# Mutating a nanobody against a VOC domain-containing protein

A binder at this site had to cover an exposed run of hydrophobic side chains while accommodating the acidic residues around it. Burying nonpolar surface is favorable, but taking water from a polar group is costly unless the binder supplies a partner for it. The site lay mostly on loops of a VOC domain-containing protein from Rikenellaceae, and the binder was a nanobody of 125 residues.

Target sequence: MRTFNHVGIILKEKMDGMIYVEPLKVHITDCSQSPNKIEFLYFEPDSPLPELVTSQGHIAYAVPNMEEAIKDAKVLFGPFDMGNMILSFVEEEGIAIEFNEFK

Starting nanobody: QVQLQESGGGLVQAGGSLRLSCAASGRGYTINYMGWFRQAPGKEREFVATIKWSDGTAYYTDSVKGRFTISRDNAKNTVYLQMNSLKPDDTAVYYCAAWVKLYSSTDPFNVKLYWGQGTQVTVSS

Backbone model:
Amino acid sequence: MRTFNHVGIILKEKMDGMIYVEPLKVHITDCSQSPNKIEFLYFEPDSPLPELVTSQGHIAYAVPNMEEAIKDAKVLFGPFDMGNMILSFVEEEGIAIEFNEFK
Amino acid sequence: QVQLQESGGGLVQAGGSLRLSCAASGRGYTINYMGWFRQAPGKEREFVATIKWSDGTAYYTDSVKGRFTISRDNAKNTVYLQMNSLKPDDTAVYYCAAWVKLYSSTDPFNVKLYWGQGTQVTVSS
Repeated sequence: MRTFNHVGIILKEKMDGMIYVEPLKVHITDCSQSPNKIEFLYFEPDSPLPELVTSQGHIAYAVPNMEEAIKDAKVLFGPFDMGNMILSFVEEEGIAIEFNEFK
Repeated sequence: QVQLQESGGGLVQAGGSLRLSCAASGRGYTINYMGWFRQAPGKEREFVATIKWSDGTAYYTDSVKGRFTISRDNAKNTVYLQMNSLKPDDTAVYYCAAWVKLYSSTDPFNVKLYWGQGTQVTVSS
């Protein structure tokens, strides 16, 4: 079971006020402030995330249980605990799907 | 603060096995996850496996499920990757990675990612 959380959109330039997520080498906007639930992302070249994620963006869903969400998935990255949530990226229909398990 | 020391790479024939090790040293942190990535020539680095440090739950990319096993030794701060039924497509530099929480971090994302130097695995046909 998954619930839509946000859409990630890749930028070619940083925006003012982005938050830097050092482990992923990415600058992001706060999607909770977006009426359309958009997370804008600007990636540094040395991000550990694969090109599918860093060049094409993603659709993100909240999940109640990460293990169940990814047990049969084509995992691209994770799971990893970011402090406030656990994340993973999987591939579905040729695009990146992010799962978030909030604590 | 965190140093990762990898070992166990080498040359092996298809169908063979290798065991990689990676020891984490240093102080001022706790380990959240450790894992393995690999990079084949001309390809981007890809996720292979990760293990949750607190309970030992293991996760794998599809291409290695059933063939690779990740495990850990908490006392030695060491993660292992047992690689069985190796294929030429598994040829890559394998990198250890550690997601750690630093004791004194005030960063709202207080997790840091550290990388090992890599160890070459070559699988001949």

All structures and effects on binding described here were computed by a prediction model, not measured at the bench. Numbering runs sequentially along each chain, without an antibody scheme. Mutations always refer to the nanobody, and the target's residues are marked as such.

At the start, framework residues F37 and F47 lay against target F77 and F80, with CDR1 and CDR2 beside target P79 and CDR3 reaching toward target P23 and M82. Each step mutated the running best, which was replaced only if the variant scored above it.

## Step 1: Y33W

Y33W scored below the starting design. In CDR1, Y33 had rested on target P79, F80 and D81, whereas the tryptophan variant could not be placed with confidence. The larger ring may have fitted poorly there.

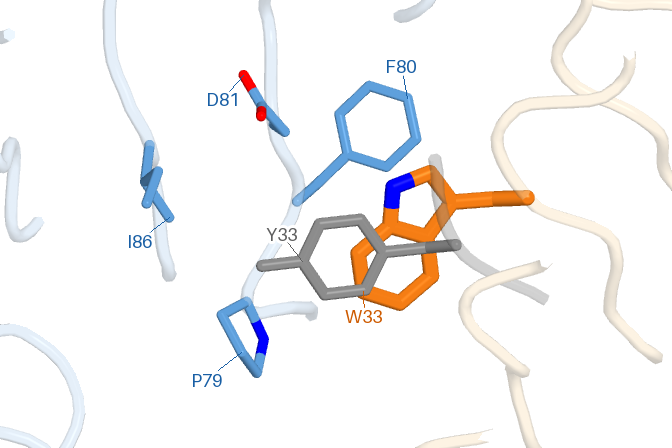
Y33W beside target P79, F80, D81 and I86, with the old side chain gray, the new one orange and target residues blue, as in all close-ups. Each close-up shows one of several predicted models, with close polar atoms joined by dashes; the discussion ignores those that don't recur across predictions.

## Step 2: Y33K/Y59F

Predicted affinity decreased sharply with Y33K/Y59F. The tyrosines had flanked target P79, with Y59 of CDR2 also touching target I70, and no reliable pose emerged without them. A flexible, charged lysine was plausibly a poor substitute for a ring, though the two effects could not be separated.

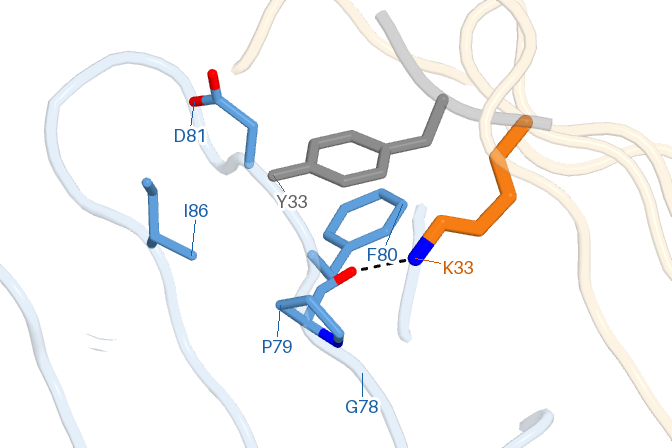
Y33K with target G78, P79, F80, D81 and I86.

## Step 3: Y59F/F109Y

Y59F/F109Y scored above the start and became the running best. F59 kept target I70 and P79 and added target E67. In CDR3, F109 had lain on target I19 and V21, but tyrosine settled against target G83 and N84, a more polar spot that may have suited its hydroxyl. W99 also gained a hydrogen bond to the backbone of target D81. Neither mutation could be credited alone.

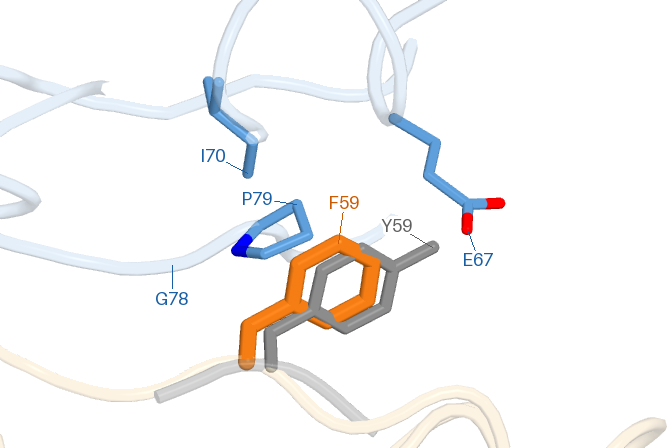
Y59F with target E67, I70, G78 and P79.

## Step 4: Y33E/Y109F

This pair scored far below the running best. E33 retained only target F80, and F109 traded target G83 and N84 for target M82. The nanobody shifted, with F37 leaving target F80 for target P48. Replacing a ring with an acid beside target D81 was one likely cost.

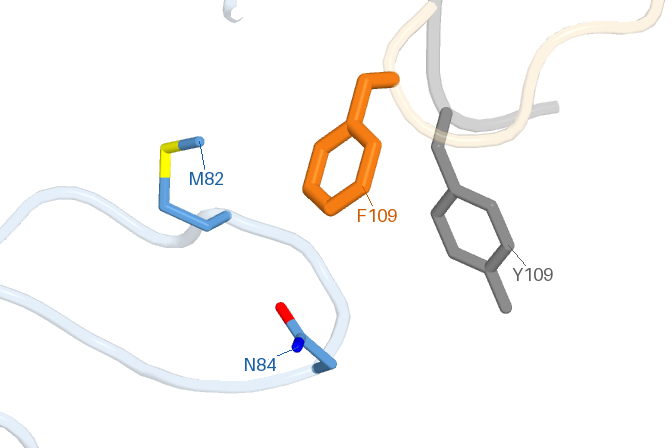
Y109F with target M82 and N84, the old binder overlaid on the new pose.

## Step 5: N32T

With N32T, predicted affinity increased, and the mutation was carried forward. In CDR1, asparagine had only grazed target D81, while threonine packed against it. T50 gained target G78, although W99 lost its hydrogen bond. The compact, branched side chain probably seated CDR1 more snugly.

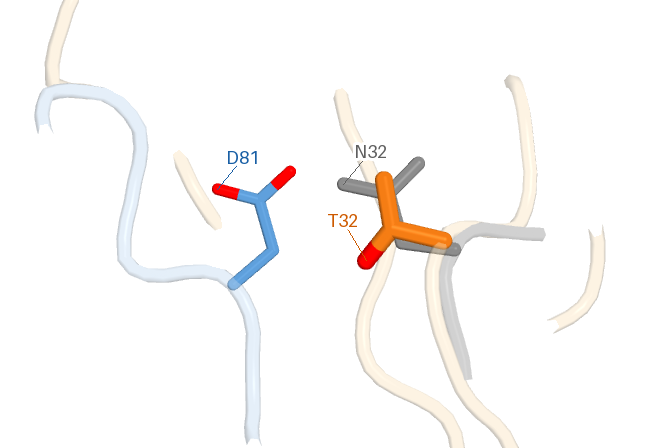
N32T beside target D81.

## Step 6: T57E

T57E lowered predicted affinity. T57 in CDR2 had just brushed target E67, and glutamate found no lasting partner. The pose moved, separating Y33 from target P79 and F37 from target F80, and a new salt bridge between K52 and target D81 did not compensate. Threonine may have helped position the loop despite its slight contact.

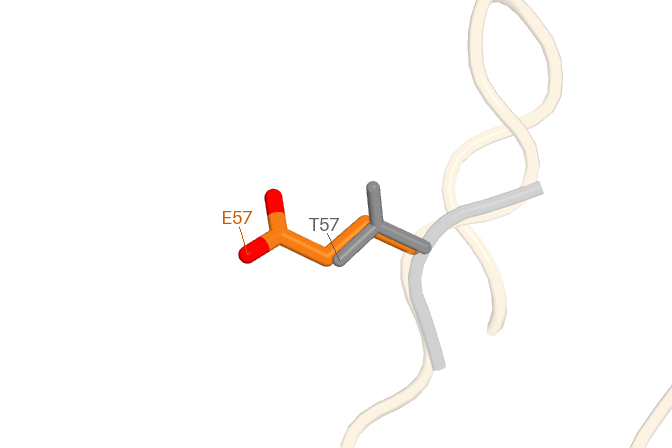
T57E, with the old binder overlaid on the new pose and no target residue near enough to draw.

## Step 7: V111I/K112Y

A large decrease in predicted affinity followed V111I/K112Y in CDR3. Residue 111 moved from target M82 to target P23, and Y112 leaned on target E22, which lysine had scarcely reached. T32 lost target D81. Extra bulk at 111, or the loss of a positive charge near an acid, could have been responsible.

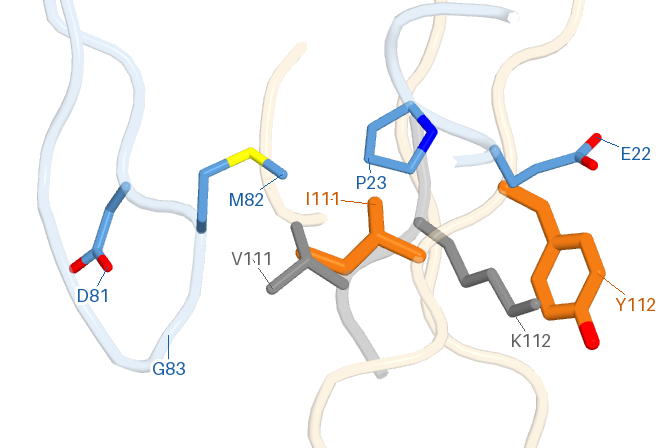
V111I/K112Y with target E22, P23, D81, M82 and G83.

## Step 8: T32Y/V111L

The T32Y/V111L variant scored below the running best. Y32 failed to hold target D81, and L111 left target M82 for target P23 and F80. As the nanobody shifted, Y33 lost target P79 and F37 lost target F80. Both positions seemed to prefer their smaller residues.

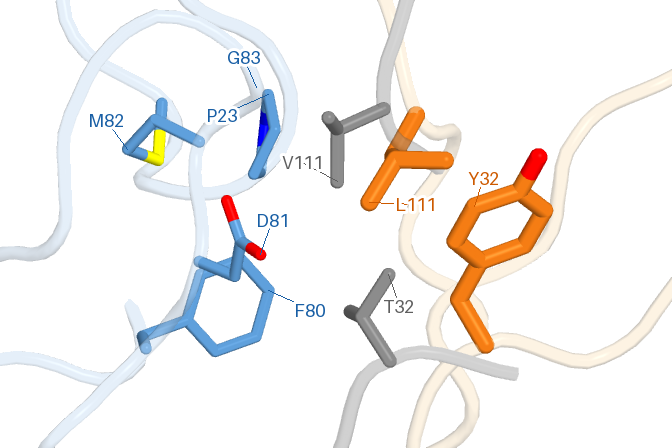
T32Y/V111L with target P23, F80, D81, M82 and G83.

## Step 9: Y109G/L113E

Y109G/L113E scored far lower than the running best, and its pose was uncertain. Y109 had touched target N84, and L113 in CDR3 had covered target P23 and P48. Removing one side chain and putting a charge against two prolines probably deprived the loop of support.

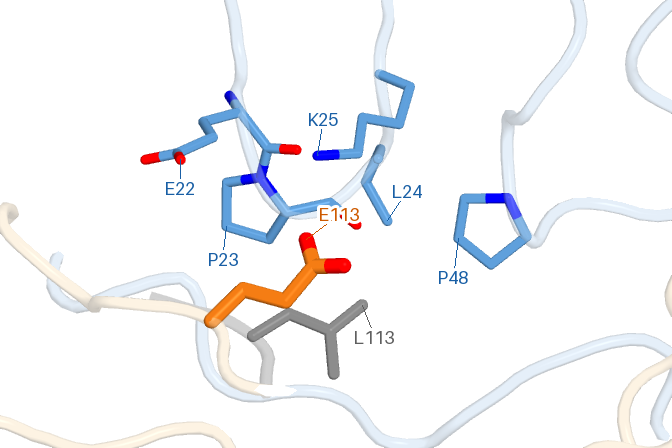
L113E with target E22, P23, L24, K25 and P48.

## Step 10: T32G/Y33S

Predicted affinity fell steeply with T32G/Y33S. G32 let go of target D81, and S33 only skimmed target F80 and D81, leaving target P79 altogether. F47 also lost target F80, and T61 its hydrogen bond to the backbone of target V75. These small residues apparently left too little surface for packing.

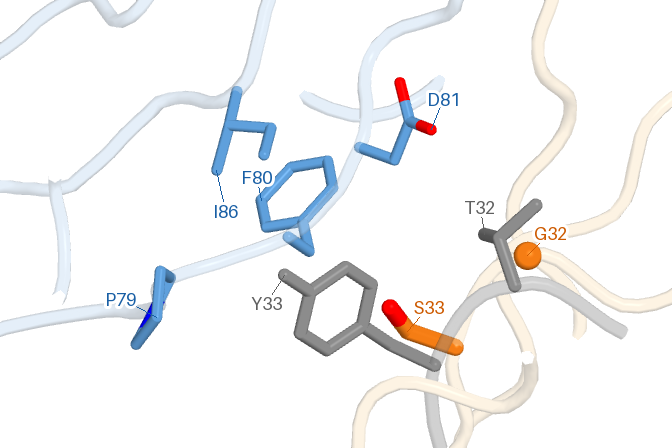
T32G/Y33S with target P79, F80, D81 and I86.

## Step 11: Y33H

Y33H alone put the design far below the running best. Histidine kept target F80 and D81 but missed target P79, and the pose shifted, again pulling F37 off target F80. Since tryptophan had also scored lower, the position seemed to need tyrosine's particular size and shape, beyond simply a ring.

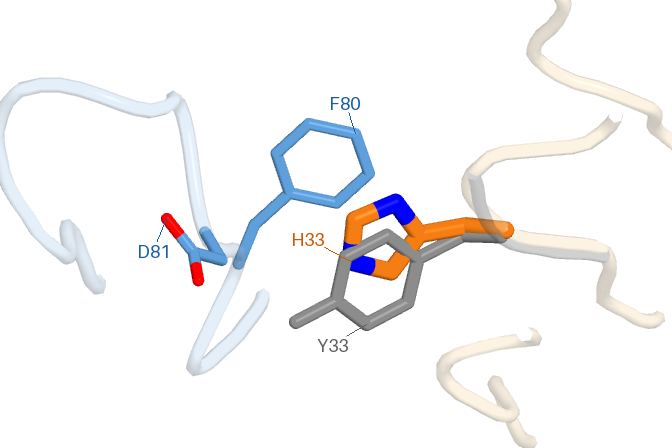
Y33H with target F80 and D81, the old binder overlaid on the new pose.

## Step 12: T32N/Y109F

Restoring two starting residues with T32N/Y109F greatly decreased predicted affinity. N32 hardly reached target D81, F109 exchanged target N84 for target V21 and M82, and T50 lost target G78 and P79. The result agreed with step 5 on threonine and was consistent with a role for the hydroxyl of Y109.

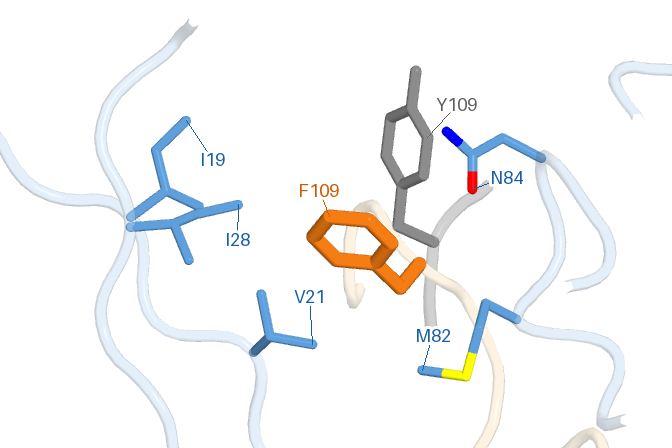
Y109F with target I19, V21, I28, M82 and N84.

## Step 13: T32N/V111M

These mutations scored far beneath the running best. N32 again loosened the contact with target D81. M111 kept target M82 and added target D81, and K112 formed a salt bridge with target E22, but F47 lost target F80. Asparagine probably explained part of the decrease, leaving methionine's share unclear.

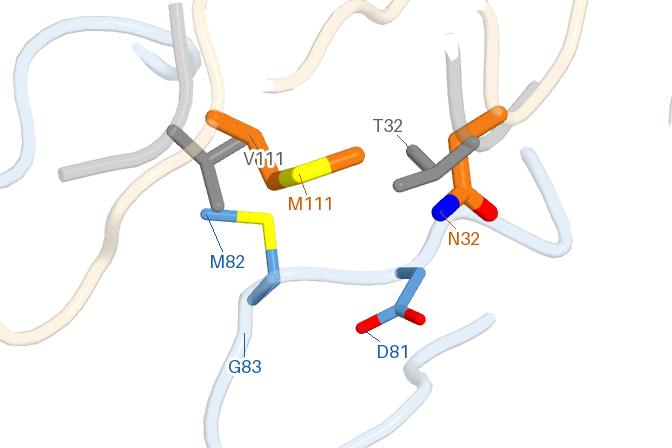
T32N/V111M with target D81, M82 and G83.

## Step 14: T57S/F59M

T57S/F59M brought a large drop in predicted affinity. S57 had no stable contact, and M59 abandoned target E67 and I70 for target V75 and G78, while keeping target P79. The pose shifted much as in step 6. A branched residue at 57 and a flat ring at 59 may both have steadied CDR2.

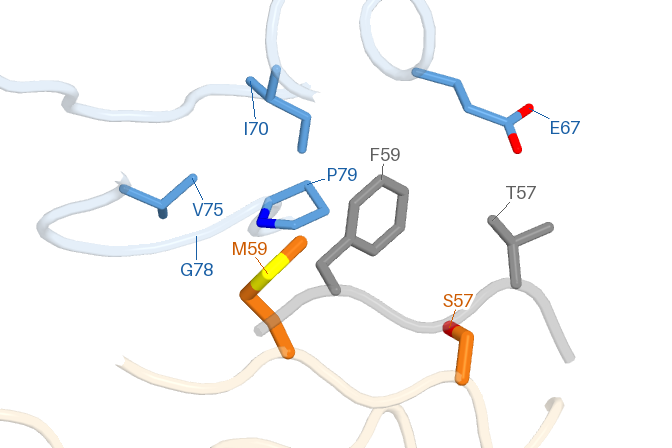
T57S/F59M with target E67, I70, V75, G78 and P79.

## Step 15: Y109N/L113D

Against the running best, Y109N/L113D scored far lower. N109 still touched target N84, and D113 kept target P23 but lost target P48. K112 again paired with target E22. Such modest contact changes did not explain the size of the decrease, although holding an acid against proline could have been costly.

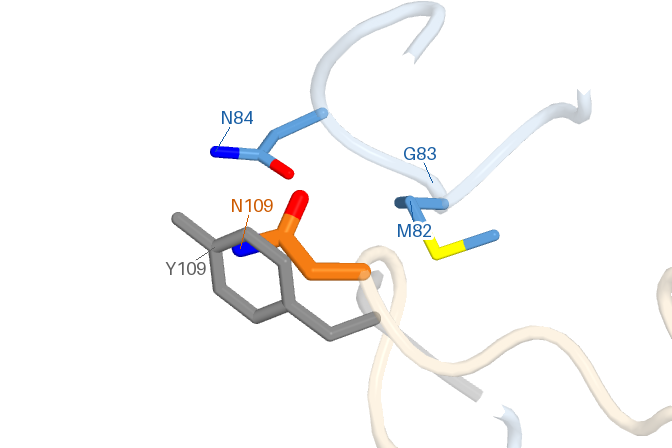
Y109N with target M82, G83 and N84.

## Step 16: T32P/Y109E

Predicted affinity decreased greatly for T32P/Y109E. P32 made only a glancing contact with target D81, and E109 lost target N84. K52 gained a salt bridge to target E67, but F47 and T50 both came off target F80. The charge pair apparently could not offset the lost packing.

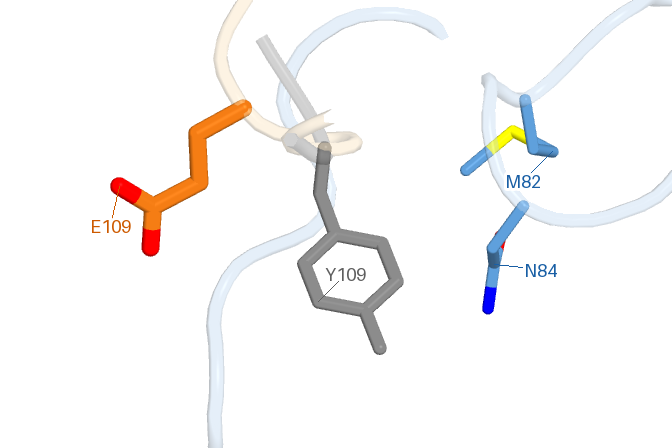
Y109E with target M82 and N84.

## Step 17: F59Y/W99N

F59Y/W99N scored above the running best and replaced it. Y59 touched target E67, I70 and P79, just as phenylalanine had. In CDR3, W99 had lain on target F77 and F80; N99 kept the latter, packed against target D81 and hydrogen-bonded to its backbone. Y33 gained target I86, while L113 lost target P48 but made a backbone hydrogen bond to target E22. The smaller amide may have let CDR3 settle closer, though it was never tested alone.

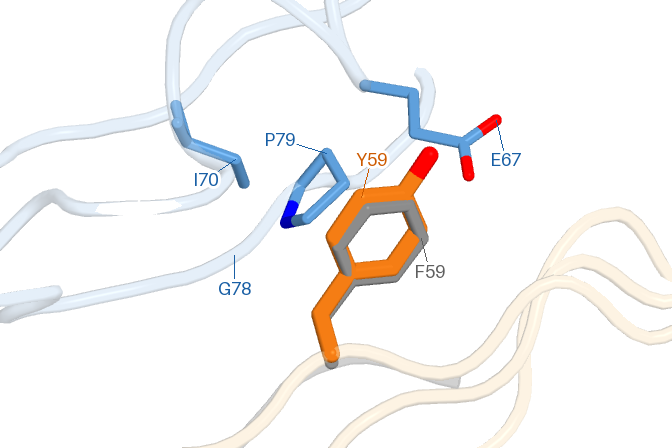
F59Y with target E67, I70, G78 and P79.

## The resulting design

The design from step 17 was the best overall, scoring far above the start with a confidently predicted interface. It carried N32T/W99N/F109Y, position 59 having returned to tyrosine. In its model, Y109 hydrogen-bonded to target N84.

Final nanobody: QVQLQESGGGLVQAGGSLRLSCAASGRGYTITYMGWFRQAPGKEREFVATIKWSDGTAYYTDSVKGRFTISRDNAKNTVYLQMNSLKPDDTAVYYCAANVKLYSSTDPYNVKLYWGQGTQVTVSS

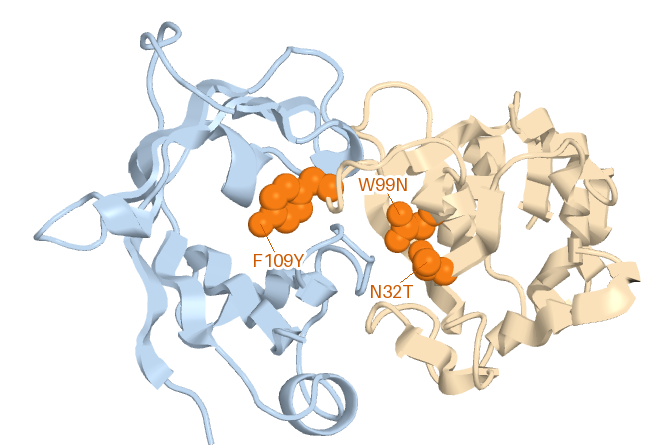
The final complex, with the target pale blue, the binder pale orange and side chains that differ from the start shown as orange spheres.

## What the predictions favored at this site

The predictions favored an aromatic core over target V75 to F80, formed by Y33, F37 and F47 and supported by T50. Tyrosine was preferred at 33, while position 59 accepted tyrosine or phenylalanine against target I70 and P79.

Around that core, they favored neutral polar residues: threonine at 32 beside target D81, threonine at 57 near target E67 and, on evidence from paired mutations, asparagine at 99 and tyrosine at 109 as hydrogen-bond partners. Valine at 111 and leucine at 113 supplied nonpolar packing on target M82 and P23.

They disfavored replacing Y33, and designs with an acid at 33, 57, 109 or 113 or a larger residue at 111 all scored lower, though most carried a second mutation. So did every shifted pose that took F37 off target F80. New salt bridges never rescued a variant, so the predictions favored preserving the packing around target P79 and F80 over adding charge pairs.